Q: A protein surface made of exposed strands and charged loops poses a mixed chemical problem: oily side chains, polar backbone and charges lie close together, and a partner must compensate for any water it strips from the polar groups. How does a nanobody manage that on this thioesterase?

The target sequence is: MDIDVRFRDIDALGHVNNAVYATYIEQARTRYFREVLDIDISQSSNVLASISIDFRRPVELSDDRVTVTVDLAELGRSSVTMAHEVRVGDAVVAEAEATIVSLDPDTGKPTPIPEDHRAAMESYHDV

The starting nanobody is: QVQLVESGGGLVQPGGSLRLSCAASGFTVSENIMTWVRQAPGKGPEWIATIFQTGNILYADSTKGRFTISRDNAKNTLYLQMTSLKPEDTALYYCARYDLGSDSDDDLDYRGPGTQVTVSS

The predicted pose of the binder on its target:
């Protein structure tokens, strides 16, 4: 997924603020959920449980845009861990993992990922 | 060895406040999904609140706005601040860690023995 680098993303040193990388990853995840799972994440009972980001090199406004990839690192009973690369062209500028937990909206408990969502993710990532 | 120990319960009048603590050992609270659950006599367990590794928080509707979950990562301790307590809040309160990989209907892989809260005039 291509994401434009905005002037607002830039800190006083001329680099994309570290916290903004998480928003790039969130945009890619939102698109993934819509396109692969046919769900609107704003209406789903899913929560970001954890995220880790390794920053490999800075991104500047002149880089224009980044590409965020979405890959499946682990598919659990009630959780999915996705792996991301943030790229400028072919260069990896950051790497991330994010764990999303499926919840029961009435009890707030982790619940099994719906079977059709599990099958869609497995089919998409050829697993 | 994983251990959770709750404290801070007791007898309190309606409208009162209590702060429960859950001291954890054998694992890091901030790296796990942590929850508060209560069980009144003769009833099944009732979920109260959950805090995720990111700091995202969910509350049960029955206690939303009155109870606050938090953690102190330096002390490896989970808290439940309870206010505007009612007689129906009388229960055994315990903290627990969710097991995301469990095959069972009970996703809690470990819980403490609990601390009793009694709300009575």
């Amino acid at each position: 997924m291509d994401i434009d680098v905005r002037f607002r993303d830039i800190d006083a040193l001329g680099h994309v603020n570290n916290a903004v990388y998480a928003t790039y990853i969130e945009q890619a995840r939102t698109r993934y959920f819509r396109e692969v799972l046919d769900i609107d994440i704003s209406q789903s009972s899913n929560v970001l449980a954890s995220i880790s980001i390794d920053f490999r090199r800075p991104v500047e406004l002149s880089d224009d845009r980044v590409t965020v990839t979405v890959d499946l690192a682990e598919l659990g009973r009630s959780s999915v861990t996705m792996a991301h690369e943030v790229r400028v062209g072919d260069a990896v500028v950051a790497e991330a993992e994010a764990t999303i937990v499926s919840l029961d909206p009435d009890t707030g408990k982790p619940t099994p990922i719906p079977e059709d969502h599990r099958a869609a993710m497995e089919s998409y990532h050829d697993v | 060895q994983v251990q959770l120990v709750e404290s801070g319960g007791g007898l309190v009048q309606p409208g009162g406040s209590l702060r429960l603590s859950c001291a954890a050992s054998g694992f890091t609270v901030s790296e796990n999904i942590m929850t508060w659950v209560r069980q009144a006599p003769g009833k099944g367990p009732e979920w109260i609140a959950t805090i995720f590794q990111t700091g995202n928080i969910l509350y049960a509707d029955s206690t939303k706005g009155r109870f606050t979950i938090s953690r102190d990562n330096a002390k490896n301790t989970l808290y439940l601040q309870m206010t505007s307590l009612k007689p129906e809040d009388t229960a055994l309160y315990y903290c627990a860690r969710y097991d995301l990989g469990s095959d069972s209907d009970d996703d809690l892989d470990y819980r403490g023995p609990g601390t009793q809260v009694t709300v009575s005039s």

A: The structures and every shift in binding described here come from computation, and none is confirmed by experiment. Each variant is compared with the parent sequence, meaning the best design so far. Numbering runs sequentially along each chain and follows no antibody scheme.

Q: Should Y98R, in the binder's CDR3, be considered a gain-of-binding variant?

A: No, its predicted effect is about neutral, so the parent sequence stays. An aromatic ring gives way to a flexible cation, but neither this variant nor the starting nanobody has a reliable placement on the target, so their contacts cannot be compared.

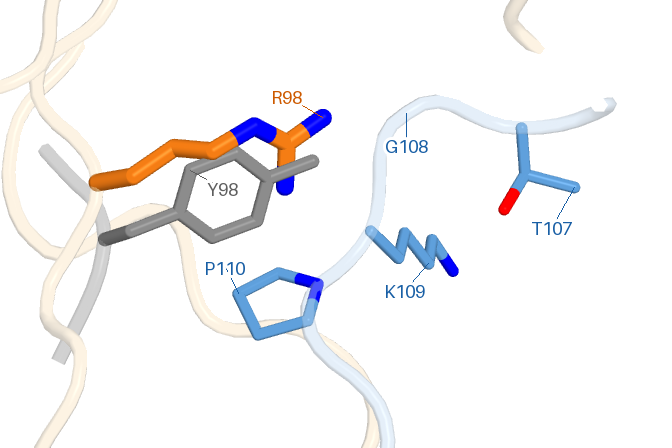
Y98R is shown near target T107, G108, K109 and P110, with the old side chain gray, the new one orange and target residues blue. Here and below, any dashes link polar atoms that lie close in one sampled model; some don't hold up in repeat predictions, and the text doesn't count them.

Q: What consequence does F52R, in CDR2, have for binding?

A: Predicted binding becomes weaker, and the change is dropped. Arginine costs more to bury than phenylalanine, which may matter, but no dependable complex supports that inference.

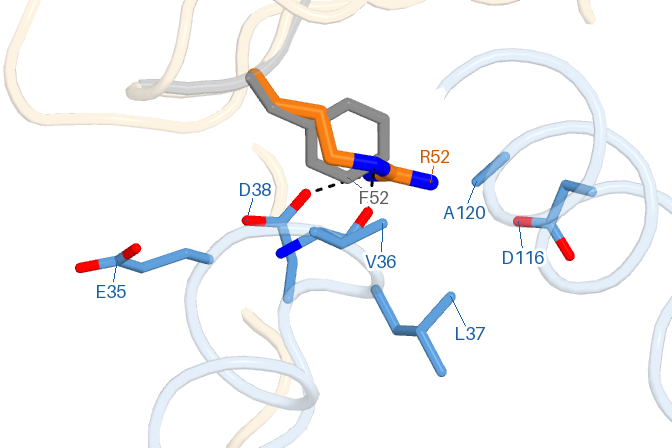
F52R is shown near target E35, V36, L37 and D38, with the old binder laid onto the new pose.

Q: Is it true that F52Y would leave binding unaffected?

A: No, binding is expected to drop, so phenylalanine stays. Tyrosine adds only a hydroxyl, and with both placements uncertain, contacts cannot explain the loss.

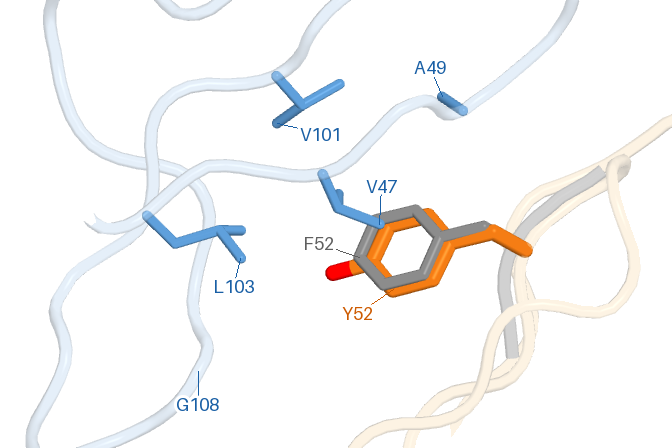
F52Y is shown with target V47, A49, V101 and L103.

Q: In which direction does I33V/S102T shift affinity?

A: Downward, by prediction, and the pair is set aside. CDR1 loses a methyl group while CDR3 gains one. The binding geometry remains unsettled, and neither change can be singled out.

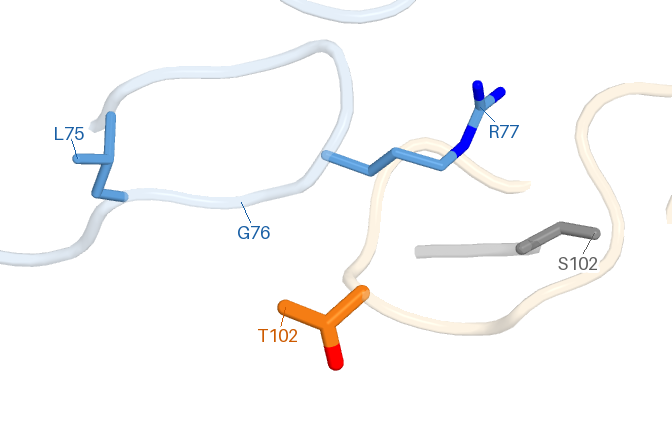
S102T is shown near target L75, G76 and R77, with the old binder laid onto the new pose.

Q: Is the F52P variant a stronger binder?

A: No, it is modelled as weaker and is not kept. Proline removes both the aromatic ring and a backbone NH, and might distort CDR2, though there are no trustworthy contacts to check this against.

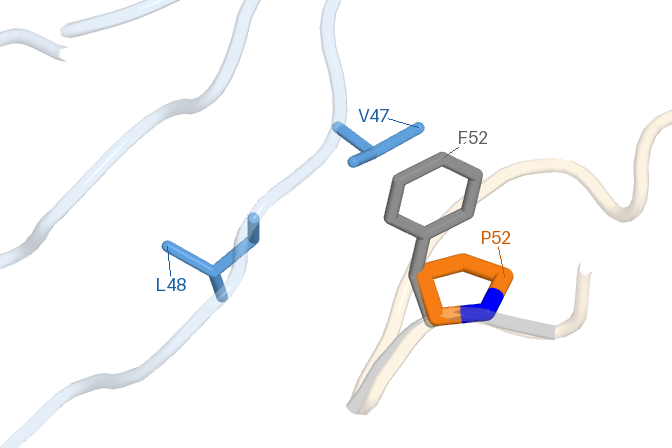
F52P is shown beside target V47 and L48, with the old binder superimposed on the new pose.

Q: Is Q53L/D107L better, worse or the same as the parent sequence?

A: Worse in the prediction, so both changes are discarded. Leucines replace a CDR2 amide and a CDR3 acid, but the extra oily surface yields no definite way of docking.

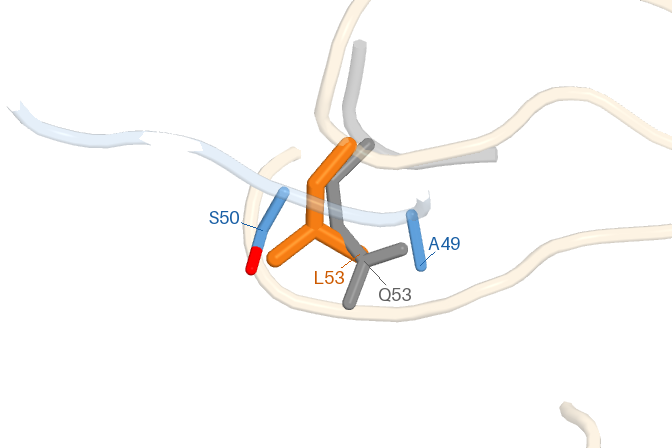
Q53L is shown with target A49 and S50.

Q: Does I33H/N56F count as a gain-of-binding variant?

A: No, it is predicted to lose binding, and the parent sequence stands. Rings enter both CDR1 and CDR2, but the complex is too uncertain to show whether either crowds the target.

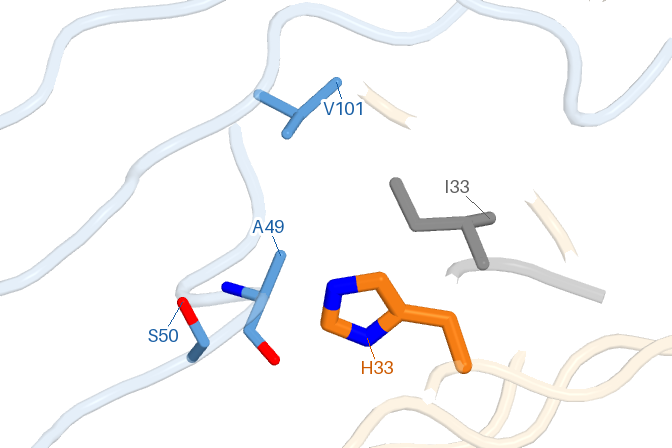
I33H is shown with target A49, S50 and V101.

Q: What does L58M/S104A do to binding?

A: Predicted binding is essentially unchanged, so the pair is not carried forward. This variant does take up a defined position, unlike its parent. Binder M58 in CDR2 rests against target V47 and L103, a reasonable match for a flexible nonpolar chain, while binder A104 in CDR3 grazes target R77. Those contacts bring no clear advantage.

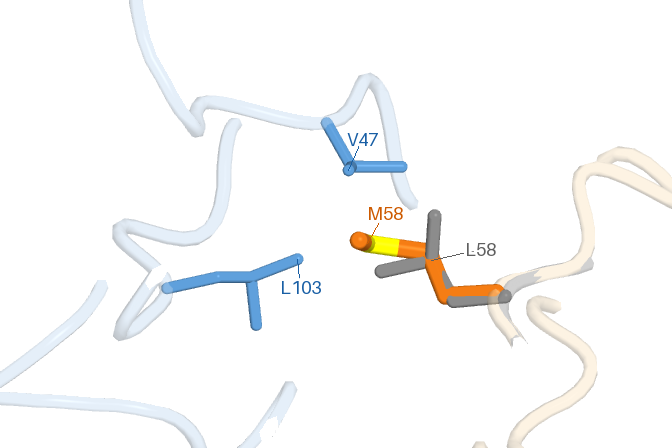
L58M is shown beside target V47 and L103.

Q: Would T54V/N56L leave binding unaffected?

A: No, computed binding falls, and neither change is kept. Both CDR2 side chains lose their ability to form hydrogen bonds. That is a possible cause, but the docking is too doubtful to identify a lost partner.

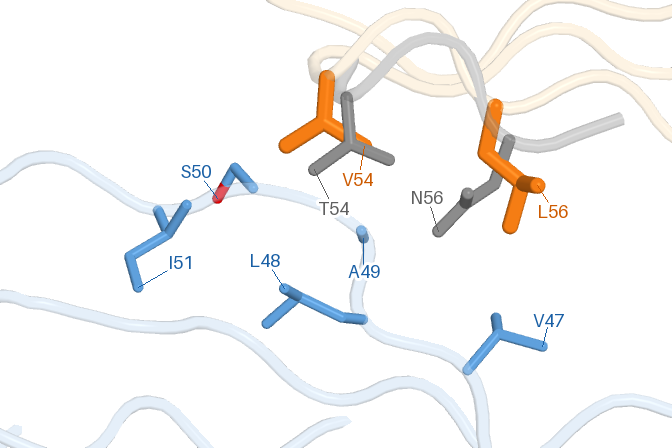
T54V/N56L is shown along target V47 through I51.

Q: Which way does N56D move affinity?

A: Neither way; predicted affinity is about the same, and asparagine stays. Aspartate keeps a similar size and remains polar, which may be why it is tolerated, although the nanobody still lacks a settled position.

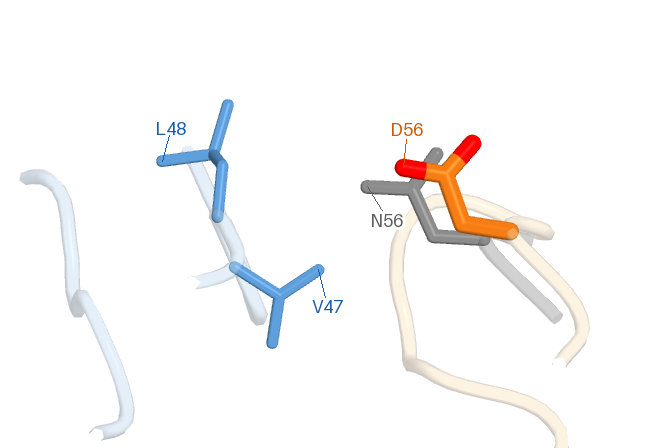
N56D is shown with target V47 and L48.

Q: Does I33Y/F52T make a stronger binder?

A: No, the prediction is for a weaker one, so it is left behind. CDR1 gains a ring and CDR2 loses one, with no reliable contacts to interpret. Every replacement of binder F52 so far accompanies a loss, though I33Y could also contribute here.

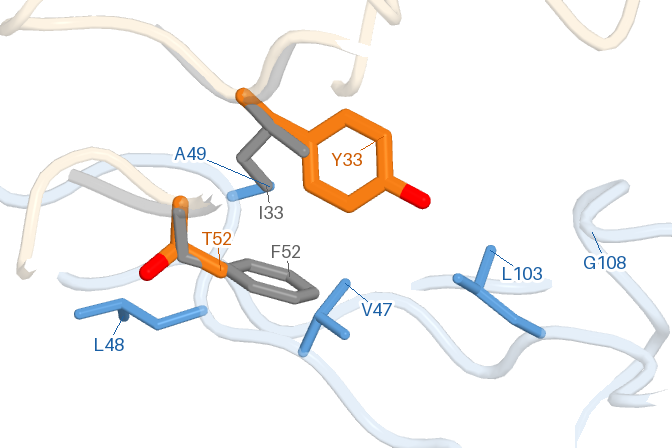
I33Y/F52T is shown near target V47, A49 and L103, with the old binder laid onto the new pose.

Q: How does L58V/D107P compare with the parent sequence: better, worse or the same?

A: Far better, by prediction, and it becomes the parent sequence. An uncertain placement gives way to a defined complex, with binder V58 nestled against target L103 and G108. Binder P107 makes no persistent contact with the target. Compact valine may suit the close approach that a glycine allows, while proline may restrict CDR3 to a useful shape. The changes arrive together, so neither earns the credit alone.

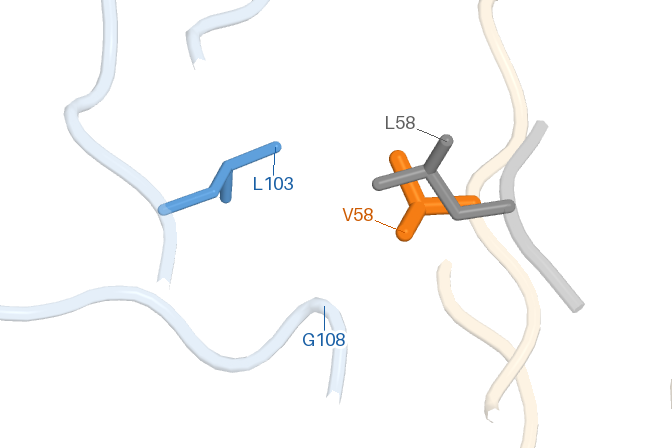
L58V is shown beside target L103 and G108.

Q: Should G101K/D103E, both in CDR3, be considered a gain-of-binding variant?

A: Yes, it gains predicted binding and is the new parent sequence. Binder G101 has no lasting contact, whereas K101 forms a salt bridge with target E74. Binder residue 103 only brushes target R77, whether aspartate or glutamate. The new charge pair is a plausible explanation, but no variant isolates it.

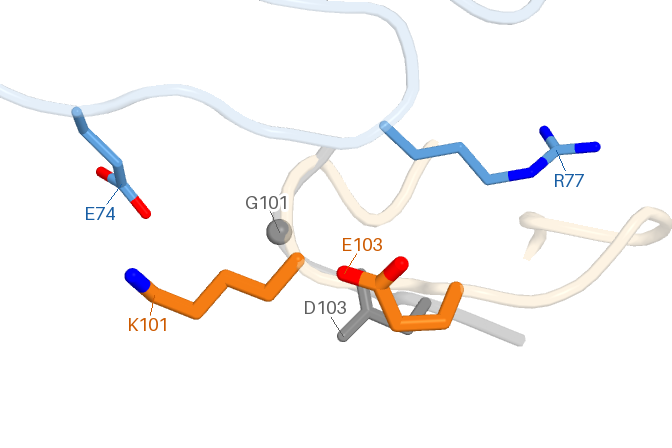
G101K/D103E is shown with target E74 and R77.

Q: What consequence does Q53Y/L100T have for binding?

A: Modelled binding becomes much weaker, and the pair is rejected. In the parent sequence, binder Q53 lies against target A49 and S50 and makes a backbone-to-backbone hydrogen bond with A49. Binder L100 lightly touches target S79, T99 and V101. The variant no longer docks convincingly. A bulky tyrosine might disturb the backbone pairing, or threonine might give up useful nonpolar surface.

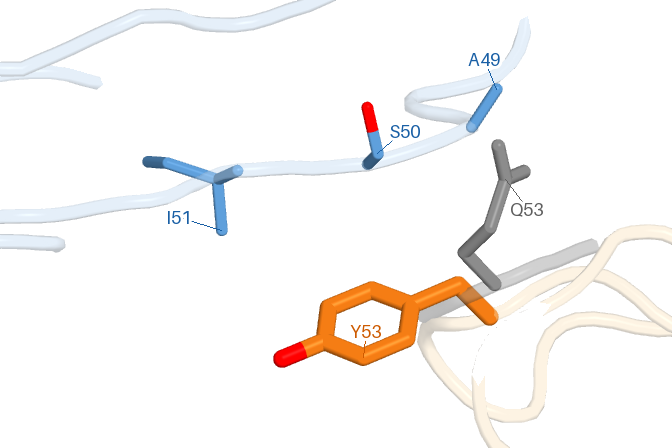
Q53Y is shown with target A49, S50 and I51.

Q: Is it true that T54Y/L100S would leave binding unaffected?

A: No, binding is predicted to drop, so the parent sequence stays. Binder T54 hydrogen-bonds to the backbone of target L48 and sits against L48, A49 and S50. Tyrosine keeps the backbone pairing with target A49 and leans on L48 and I51, but loses the hydrogen bond to L48.

Binder S100 gains backbone hydrogen bonds with target R77, S78 and S79, plus a further bond to S79 and close contact with S78. Elsewhere, binder W47, T50 and Y98 gain packing, while binder V58 leaves target L103. The new polar contacts may fail to repay the cost of shedding water, or the lost bond at position 54 may dominate.

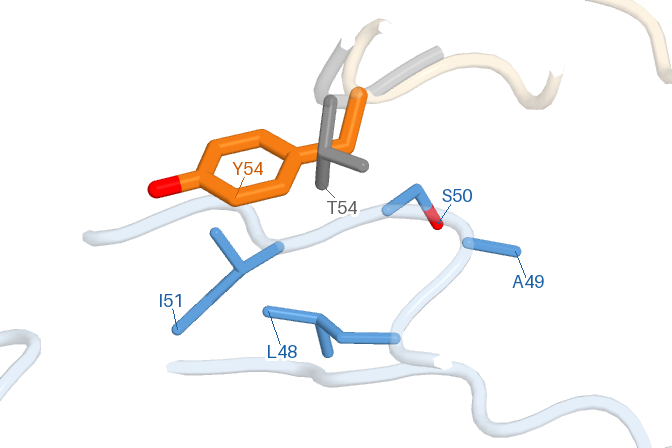
T54Y is shown along target L48, A49, S50 and I51.

Q: In which direction does F52Y/T54S shift affinity?

A: In neither; expected affinity is about the same, and the pair is not adopted. Binder Y52 covers target V47, A49 and V101 just as phenylalanine does. Binder S54 loses threonine's packing but retains the backbone pairing, and it hydrogen-bonds to the backbone of target L48 and A49. A small hydroxyl side chain therefore seems to suit position 54. Since F52Y alone is unfavorable in the starting nanobody, its tolerance here may depend on serine or on the changes already kept.

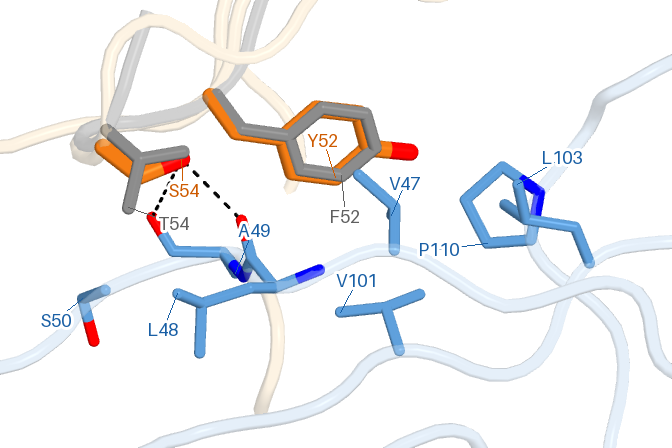
F52Y/T54S is shown with target V47, L48, A49, S50 and V101.

Q: Is the Y98R/L100H variant a stronger binder?

A: No, it is computed to be far weaker and is discarded. In the parent sequence, binder Y98 hydrogen-bonds to target S78 and rests on P110, while binder L100 skims target V101 and its neighbors. The variant loses any dependable placement. Arginine near target R77 and K109 could be repelled, and histidine may be too polar to replace leucine. The neutral result for Y98R alone comes from a nanobody with no settled interface, so it cannot assign the blame here.

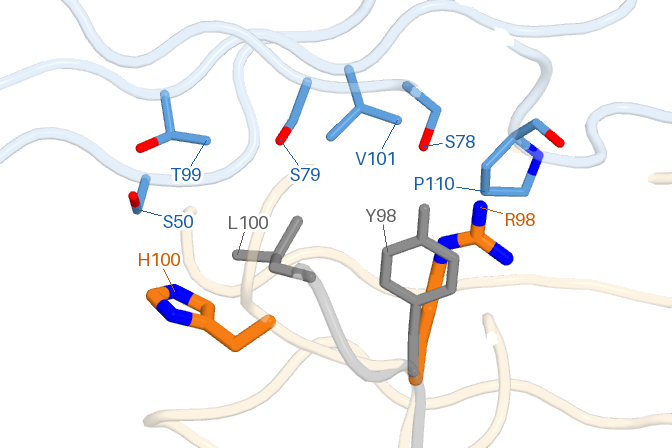
Y98R/L100H is shown near target S78, S79, V101 and P110, with the variant laid onto the earlier design's pose.

Q: Is Y98V better, worse or the same as the parent sequence?

A: Better, according to the prediction, and it is kept. Valine gives up tyrosine's hydrogen bond to target S78 and only grazes P110. However, binder L100 now packs against target V101 and P110, and binder F52 reaches target L103. Binder V58 loses its contact with target G108, and binder D61 is no longer close to the like-charged target D106. The smaller side chain probably lets its neighbors settle more closely onto the nonpolar surface.

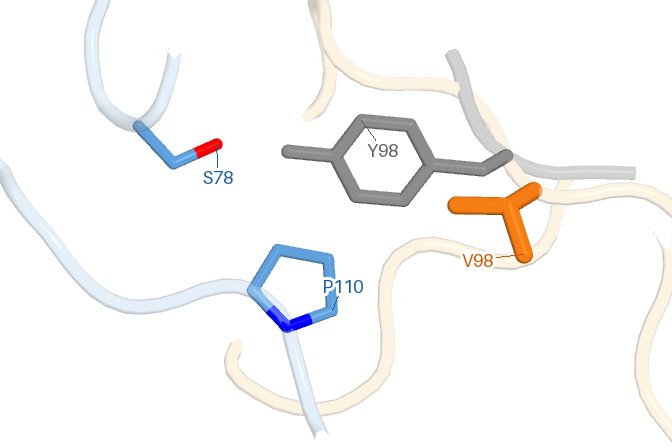
Y98V is shown with target S78 and P110.

Q: Which design comes out best overall?

A: The nanobody carrying L58V/Y98V/G101K/D103E/D107P, which is predicted to bind far better than the start and has a confidently modelled interface.

Its sequence is: QVQLVESGGGLVQPGGSLRLSCAASGFTVSENIMTWVRQAPGKGPEWIATIFQTGNIVYADSTKGRFTISRDNAKNTLYLQMTSLKPEDTALYYCARVDLKSESDDPLDYRGPGTQVTVSS

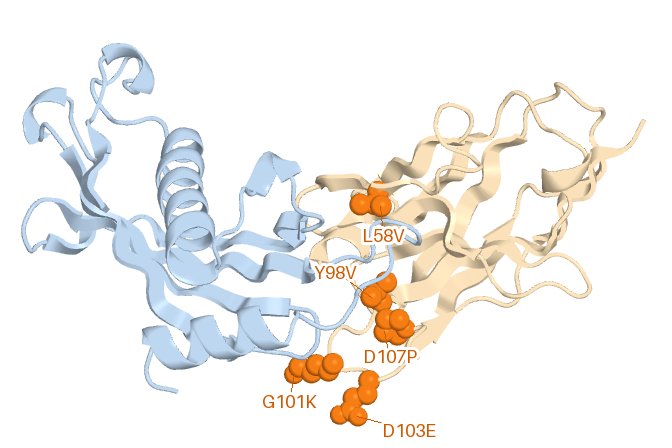
The whole final complex is shown with the target pale blue, the binder pale orange and the side chains that differ from the start as orange spheres.

Q: What does this target want from a binder?

A: The predictions favor a CDR2 that pairs with the target's strand. Binder Q53 and T54 make backbone hydrogen bonds with target A49, while binder T54 and N56 bond to the backbone of target L48, suggesting small polar side chains at 54 and 56.

Beside that pairing, they favor nonpolar cover. Aromatic binder F52 lies on target V47, A49 and L103, and aliphatic binder L100 on target V101 and P110. Binder P107 also meets target P110 in the final complex, and the binder's framework W47 rests on target K109 and P110.

Acidic residues suit the basic loops. Binder D105 forms a salt bridge with target R77, which also hydrogen-bonds to the backbone of binder E103 and S104, and binder D106 pairs with target K109.

Valine is favored over tyrosine at binder position 98. Binder V58 and K101 each belong to a favorable pair, though neither is among the main final contacts. The predictions argue against removing the ring at binder position 52 and, on the less certain evidence of paired changes, against bulky rings at 53 or 54 and polar replacements for L100.